Scientist: The target is the HTH-type dhaKLM operon transcriptional activator dhaS from Eubacteriales.

Target sequence: MRQSTKQALSETFKILLEARTIDKITVKDIVTKCGVNRQTFYYHFRDIYELMEWTLENDIREYLSDISDFSEDSLVIEWKESIYHLYQFLYSRKKQILHAYDPVNKTYYENFLLKFITPIIDYRISLCTSASSVPKEKRVFVTKAYTWICLELILEWLEHGMPNEHKIQLDDYLTLVDGSLDTALERFIQR

Starting minibinder sequence: NLEKALLTLKFYYNMIQLFFKDLLDDEDGDDDDDDDSEEAKKIMKKFEKKMKRVEKKLEEENQ

Predicted complex (target, then binder):
């Protein structure tokens, strides 16, 4: 299959990110190495940060596509494994992520992580017996609260250079959820 | 474990919808993205078929 122009720009961008941080990469650098002109870049992306956003989302889409091939007999994936998969997805791209991370795009990383974490926490809540007895607004609140704890742990990890030992805090978060979520949800049963 | 398998499939289906949303909703799509949109549709259909198969097996177990 022929690679799309967005994919070609993204692959070129990832090559440059191996060597230097995003603030030292220009549109000229990308189009020169990719063999296209500036008009082609701006037809697809407003700036390098939009290309960075597309690149990360394209990578996660490929990751999720690979998961789609597993068999039904091997399907049972615990919600904790999904959190570890997010960790491994980020860690396996450590250099790219660290070189792309700066104050200008912090809000993008927050939104990206929320899109990934929120469904996992909501899934974990759906396993709780009391979830059907909790008003929707309160269920959303509890989901948000536990999501934000995970979000902040991952953001702190990114800001400290993504050291492998940070996995201990992730394990502690998962223990906290297991020990507290059901009880927290029960506090909001119809009052 | 068919109930857990179904919940897992539903979870990934929702996650895939979230990250593939722009590709799946692209009715007037950019020509450059047409192959990506068709790939996204194939992935979603594969999950739908798997979920239907598990749902049928689960119904058979509960009878």

Colleague: All structures and binding effects here are computed, and none has been measured.

Scientist: What does F19R, in the binder's first helix, do?

Colleague: Predicted affinity decreases, so the starting design remains the incumbent. F19 lies against the target's I60, F112, K115 and F116, with a backbone hydrogen bond to R61. With arginine, no reliable complex emerges. A positive charge probably suits this greasy patch poorly, especially beside a lysine and an arginine.

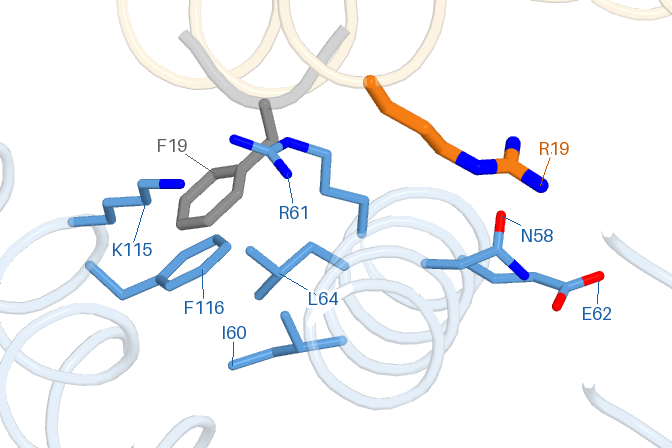
F19R near target I60, R61, K115 and F116, with the old side chain gray, the new one orange and target residues blue. Each close-up shows one of several predicted models, with close polar atoms joined by dashes; the text follows the consensus of the predictions, so the two can differ.

Scientist: And F19W?

Colleague: It also scores below the incumbent and is dropped. Tryptophan is still aromatic, yet its binding mode is uncertain. The larger ring may not fit between the target's I60, F112 and F116.

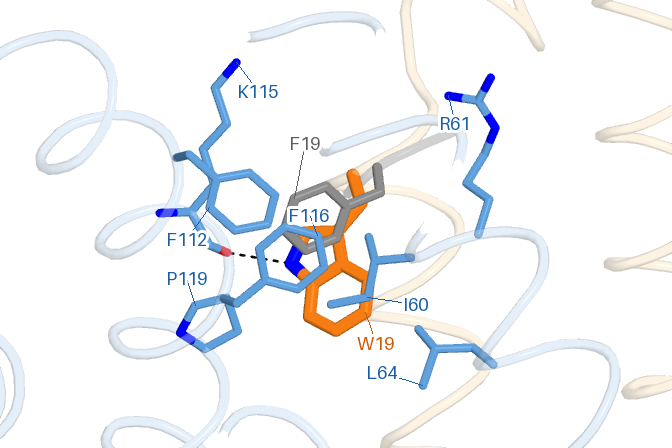
F19W with target I60, F112, K115 and F116.

Scientist: How about A5W+I16M+D35M+R53H?

Colleague: Predicted affinity is essentially unchanged, and the incumbent stays. Where A5 only grazes the target, W5 rests on its loop residues F70, S71 and E72, and on L75. M16 keeps the contact with target L64, and M35 reaches target R2. However, H53 gives up the salt bridge to target E72, and the binder's L9, D32 and V54 lose some packing. Gains and losses may cancel.

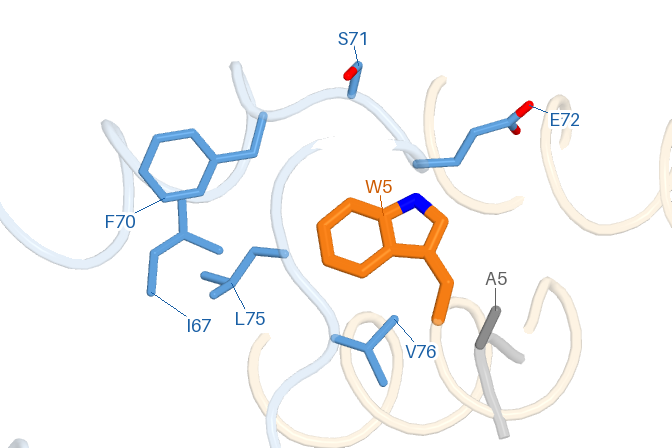
A5W with target F70, S71, E72 and L75.

Scientist: What about T8K+F11Y+L23I+F47Y?

Colleague: This variant is expected to be a weaker binder and is set aside, with no dependable placement on the target. T8 normally hydrogen-bonds to the target's I77 backbone and Y123, which a long lysine may struggle to reproduce. F11 nestles against target P119, I120 and Y123, where an added hydroxyl could be unwelcome. L23 and F47 also touch the target, so no single edit can be blamed.

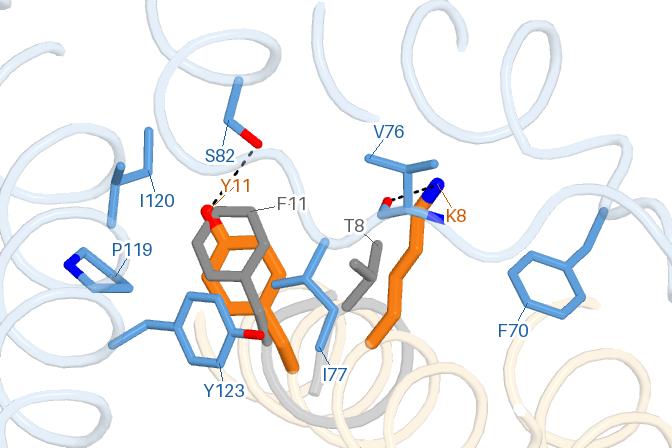
F11Y and T8K with target I77, P119, I120 and Y123.

Scientist: What happens with L18Y?

Colleague: Predicted affinity increases greatly, and this becomes the incumbent. Leucine touches only the target's K115, while tyrosine extends along that helix to T118 and P119. A flat ring can cover both proline and the hydrocarbon stem of lysine, which plausibly explains the gain. Other contacts shift too: the binder's F11 picks up target I77 as T8 and Y12 stop packing on it, and F20 reaches target I60.

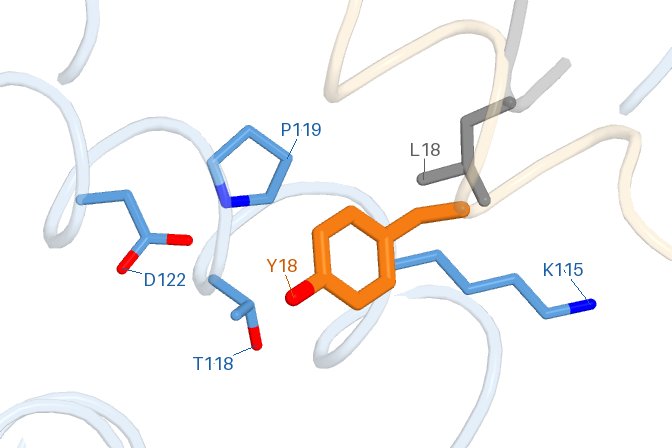
L18Y with target K115, T118 and P119.

Scientist: With Y18 in place, what does F19Y+F20Y+D36E+R53N do?

Colleague: It scores far below the incumbent and is discarded. Its pose is unresolved, so only the old contacts offer clues. Both phenylalanines lie against target I60, where hydroxyls may be costly to bury. D36 forms salt bridges with target K6 and R61 that a longer acid could disturb, and asparagine cannot replace R53's charge pairing with target E72.

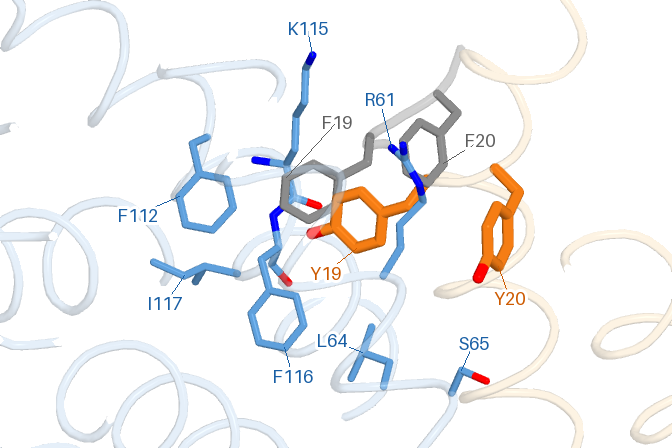
F19Y and F20Y with target R61, L64, F112 and F116.

Scientist: And L9P+F11L+Y12V+D32Y?

Colleague: The set is predicted to weaken binding greatly and is not kept. No credible complex appears. Proline could kink the first helix, while the smaller residues at 11 and 12 may leave gaps against target I120 and I67. D32's hydrogen bond to target H44 is also at risk.

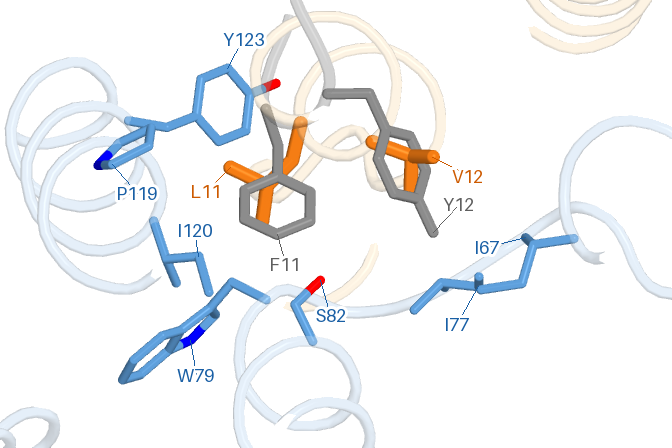
F11L and Y12V with target I67, I77, I120 and Y123.

Scientist: What about D32E+D36L+K50R+R53D, all in the second helix?

Colleague: It is far inferior by the score and has no trustworthy pose, so the incumbent holds. Leucine cannot make D36's salt bridges, and D53 would put an acid near target E72. K50 hydrogen-bonds to the backbone of target S68 and F70, a geometry that arginine may not match. These effects cannot be separated here.

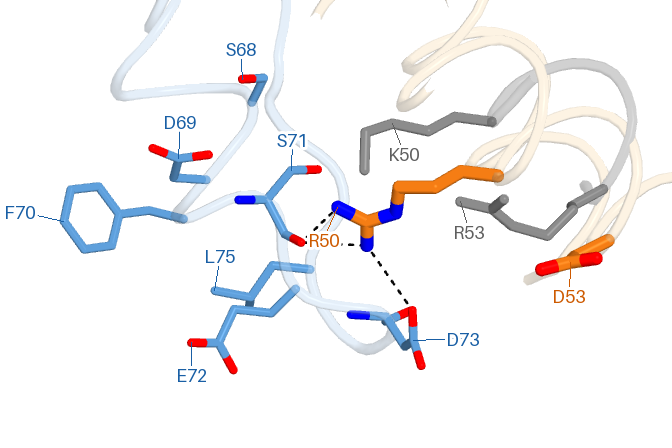
K50R and R53D with target S68, F70 and E72.

Scientist: What does F11M do alone?

Colleague: It scores level with the incumbent and is not adopted. Methionine retains the contacts with target S82, P119, I120 and Y123, losing I77. Nearby, the binder's L7 gains target S126 and L127, while Y18 slips off target T118. A flexible, nonpolar chain can apparently stand in for this ring.

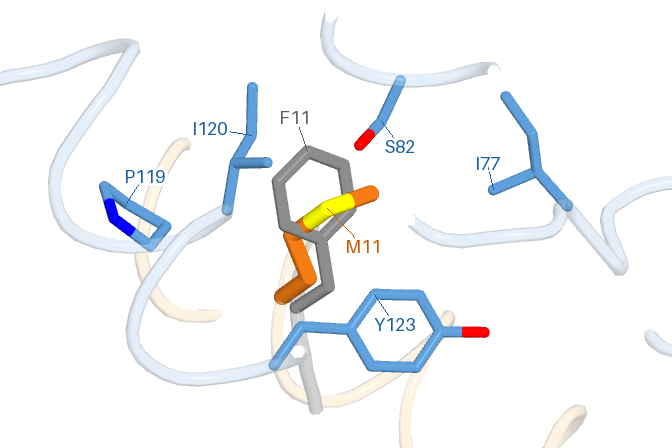
F11M with target I77, S82, P119, I120 and Y123.

Scientist: And F47A?

Colleague: Predicted affinity decreases sharply, so F47 stays. From the second helix, its ring covers the target's I67 and S68. With only a methyl group there, the binder has no well-defined position. The ring may brace the binder's own helices as well as cover the target.

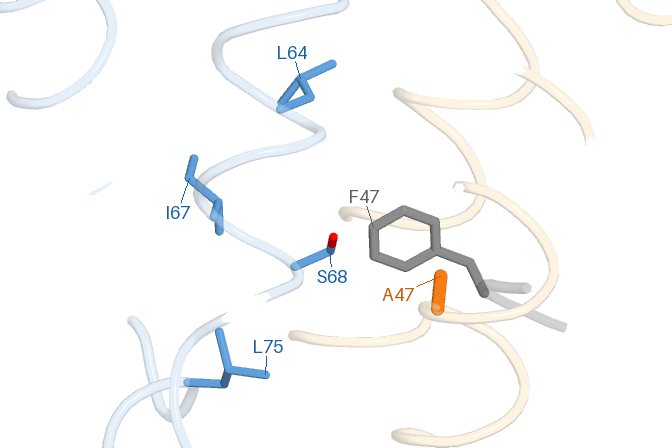
F47A with target L64, I67, S68 and L75.

Scientist: How does L7I+L9F+I16Y+F20M fare?

Colleague: It is expected to be a much weaker binder and goes no further. Its placement is uncertain. I16 only brushes target L64, but tyrosine could crowd that spot, and M20 removes a ring from target I60 and R61. L7 and L9 touch target Y123 and E72, respectively, so the cause could lie there too.

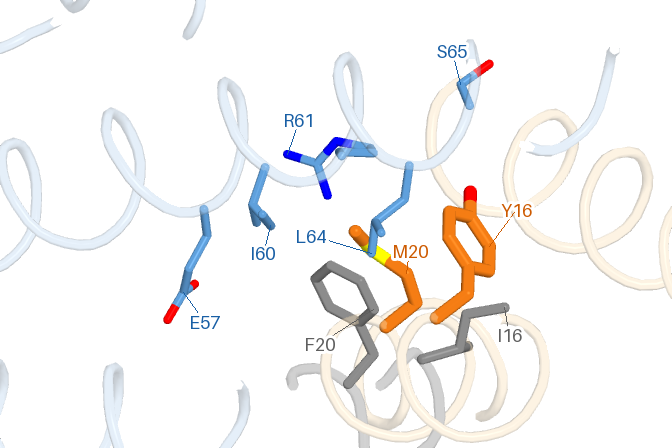
F20M and I16Y with target I60, R61 and L64.

Scientist: What about F47L?

Colleague: This scores well below the incumbent and is rejected. Leucine is hydrophobic, yet like alanine it yields no convincing complex. Position 47 seems to need the reach or flat face of phenylalanine against target I67 and S68.

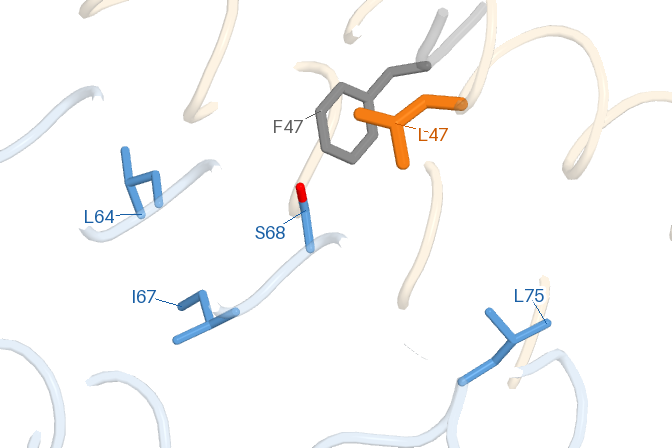
F47L with target L64, I67, S68 and L75.

Scientist: And F19D+D32Y+D36E+K46T?

Colleague: Predicted affinity decreases steeply, leaving the incumbent in place. The variant has no settled pose. Aspartate would bring a charge to the patch around target F112 and F116, and threonine cannot form K46's salt bridge with target D69. The edits at 32 and 36 may also disrupt polar contacts. The earlier single edits make position 19 a likely contributor.

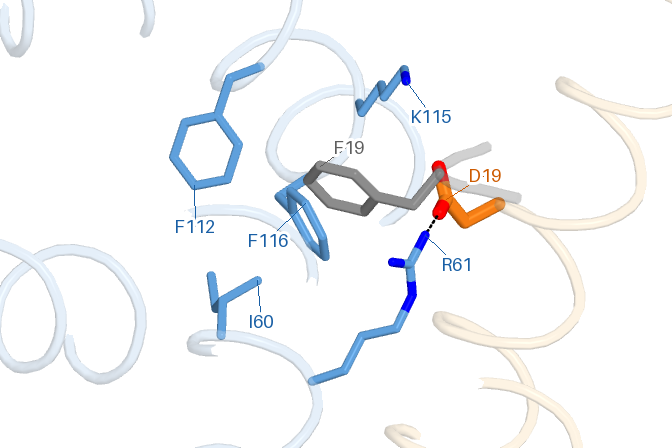
F19D with target I60, F112, K115 and F116.

Scientist: What comes of K4L+L9E+F11L+D31E?

Colleague: It is much inferior by the score and is dropped, with no clear binding mode. L4 cannot keep the salt bridge to target E78, and E9 puts a negative charge near target E72. Branched leucine may fill F11's site less well than methionine does, and E31 could disturb a hydrogen bond to target Y43.

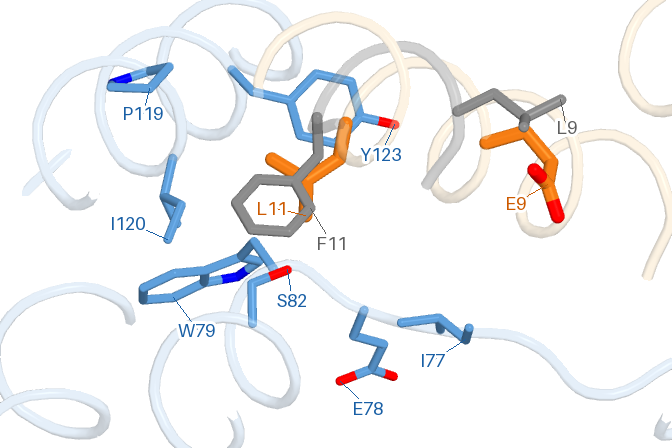
F11L and L9E with target I77, E78, I120 and Y123.

Scientist: How about Y12F+I16V+K42R+I43V?

Colleague: The combination is predicted to strengthen binding, and all four edits enter the incumbent. F12 keeps target I67 and adds L75, nonpolar neighbors that may prefer a ring without a hydroxyl. V16 sits against target L64, which isoleucine only brushed. V43 leaves L64 but keeps target S65, and position 42 has no lasting contact before or after. The binder's N14 gains a hydrogen bond to target D122 and F19 reaches L64, although D36 loses its salt bridge to target R61. The helices may seat more snugly, but no edit can be credited alone.

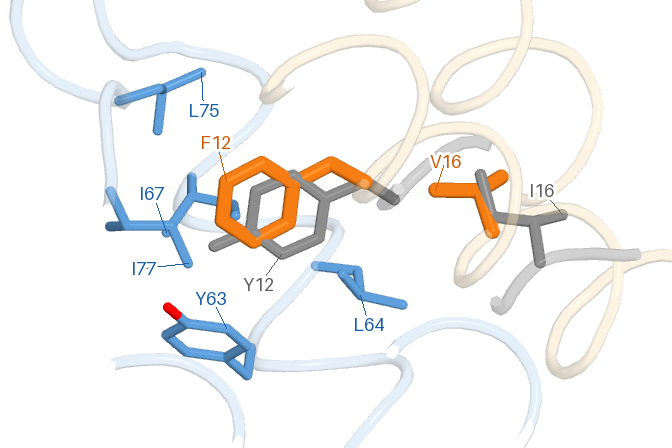
Y12F and I16V with target L64, I67 and L75.

Scientist: And K4D+F11I+Y18E+V43N?

Colleague: This is expected to be a far weaker binder, so it is not kept. The model cannot place it reliably. D4 would face target E78 with a like charge, and E18 removes the ring spanning target K115, T118 and P119. I11 may fit F11's site poorly, and N43 makes the contact with target S65 polar.

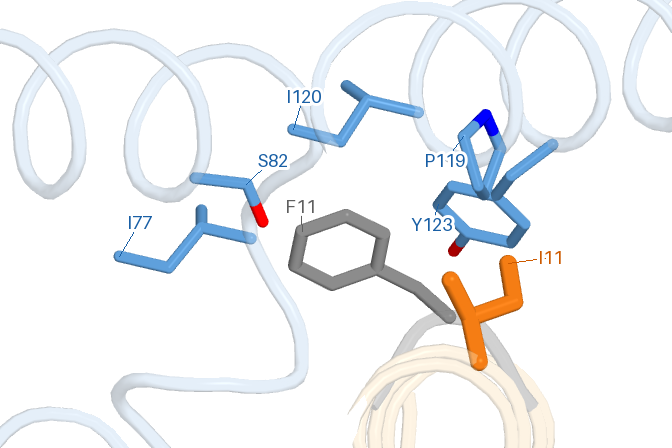
F11I with target I77, S82, P119, I120 and Y123.

Scientist: Which design is best overall?

Colleague: The one carrying Y12F+I16V+L18Y+K42R+I43V. It scores far above the start, with a confidently predicted interface.

Final sequence: NLEKALLTLKFFYNMVQYFFKDLLDDEDGDDDDDDDSEEAKRVMKKFEKKMKRVEKKLEEENQ

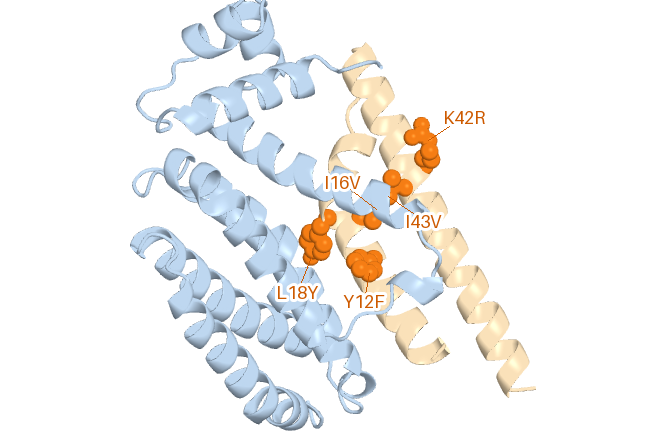
The final complex, with the target pale blue, the binder pale orange and side chains that differ from the start as orange spheres.

Scientist: So what does this target want from a binder?

Colleague: The predictions favor a largely aromatic face on the first helix. Binder position 19 prefers phenylalanine against target I60, F112 and F116, and position 18 prefers tyrosine to leucine across target K115, T118 and P119. Position 11 accepts phenylalanine or methionine against target I120 and Y123. F12 and a compact V16 suit target L64, I67 and L75, though that evidence comes from a combined variant. On the second helix, position 47 favors phenylalanine over target I67 and S68.

Polar contacts surround this core: binder K4, D33 and K46 pair with target E78, K6 and D69, while binder T8 and K50 hydrogen-bond to the target's backbone. None is tested alone, and R53's salt bridge can be lost in a variant that scores level.

The predictions argue against charge or extra bulk at 19 and against smaller side chains at 47. Less certainly, they discourage proline in the first helix, branched residues at 11, and acids facing the target's E72 or E78.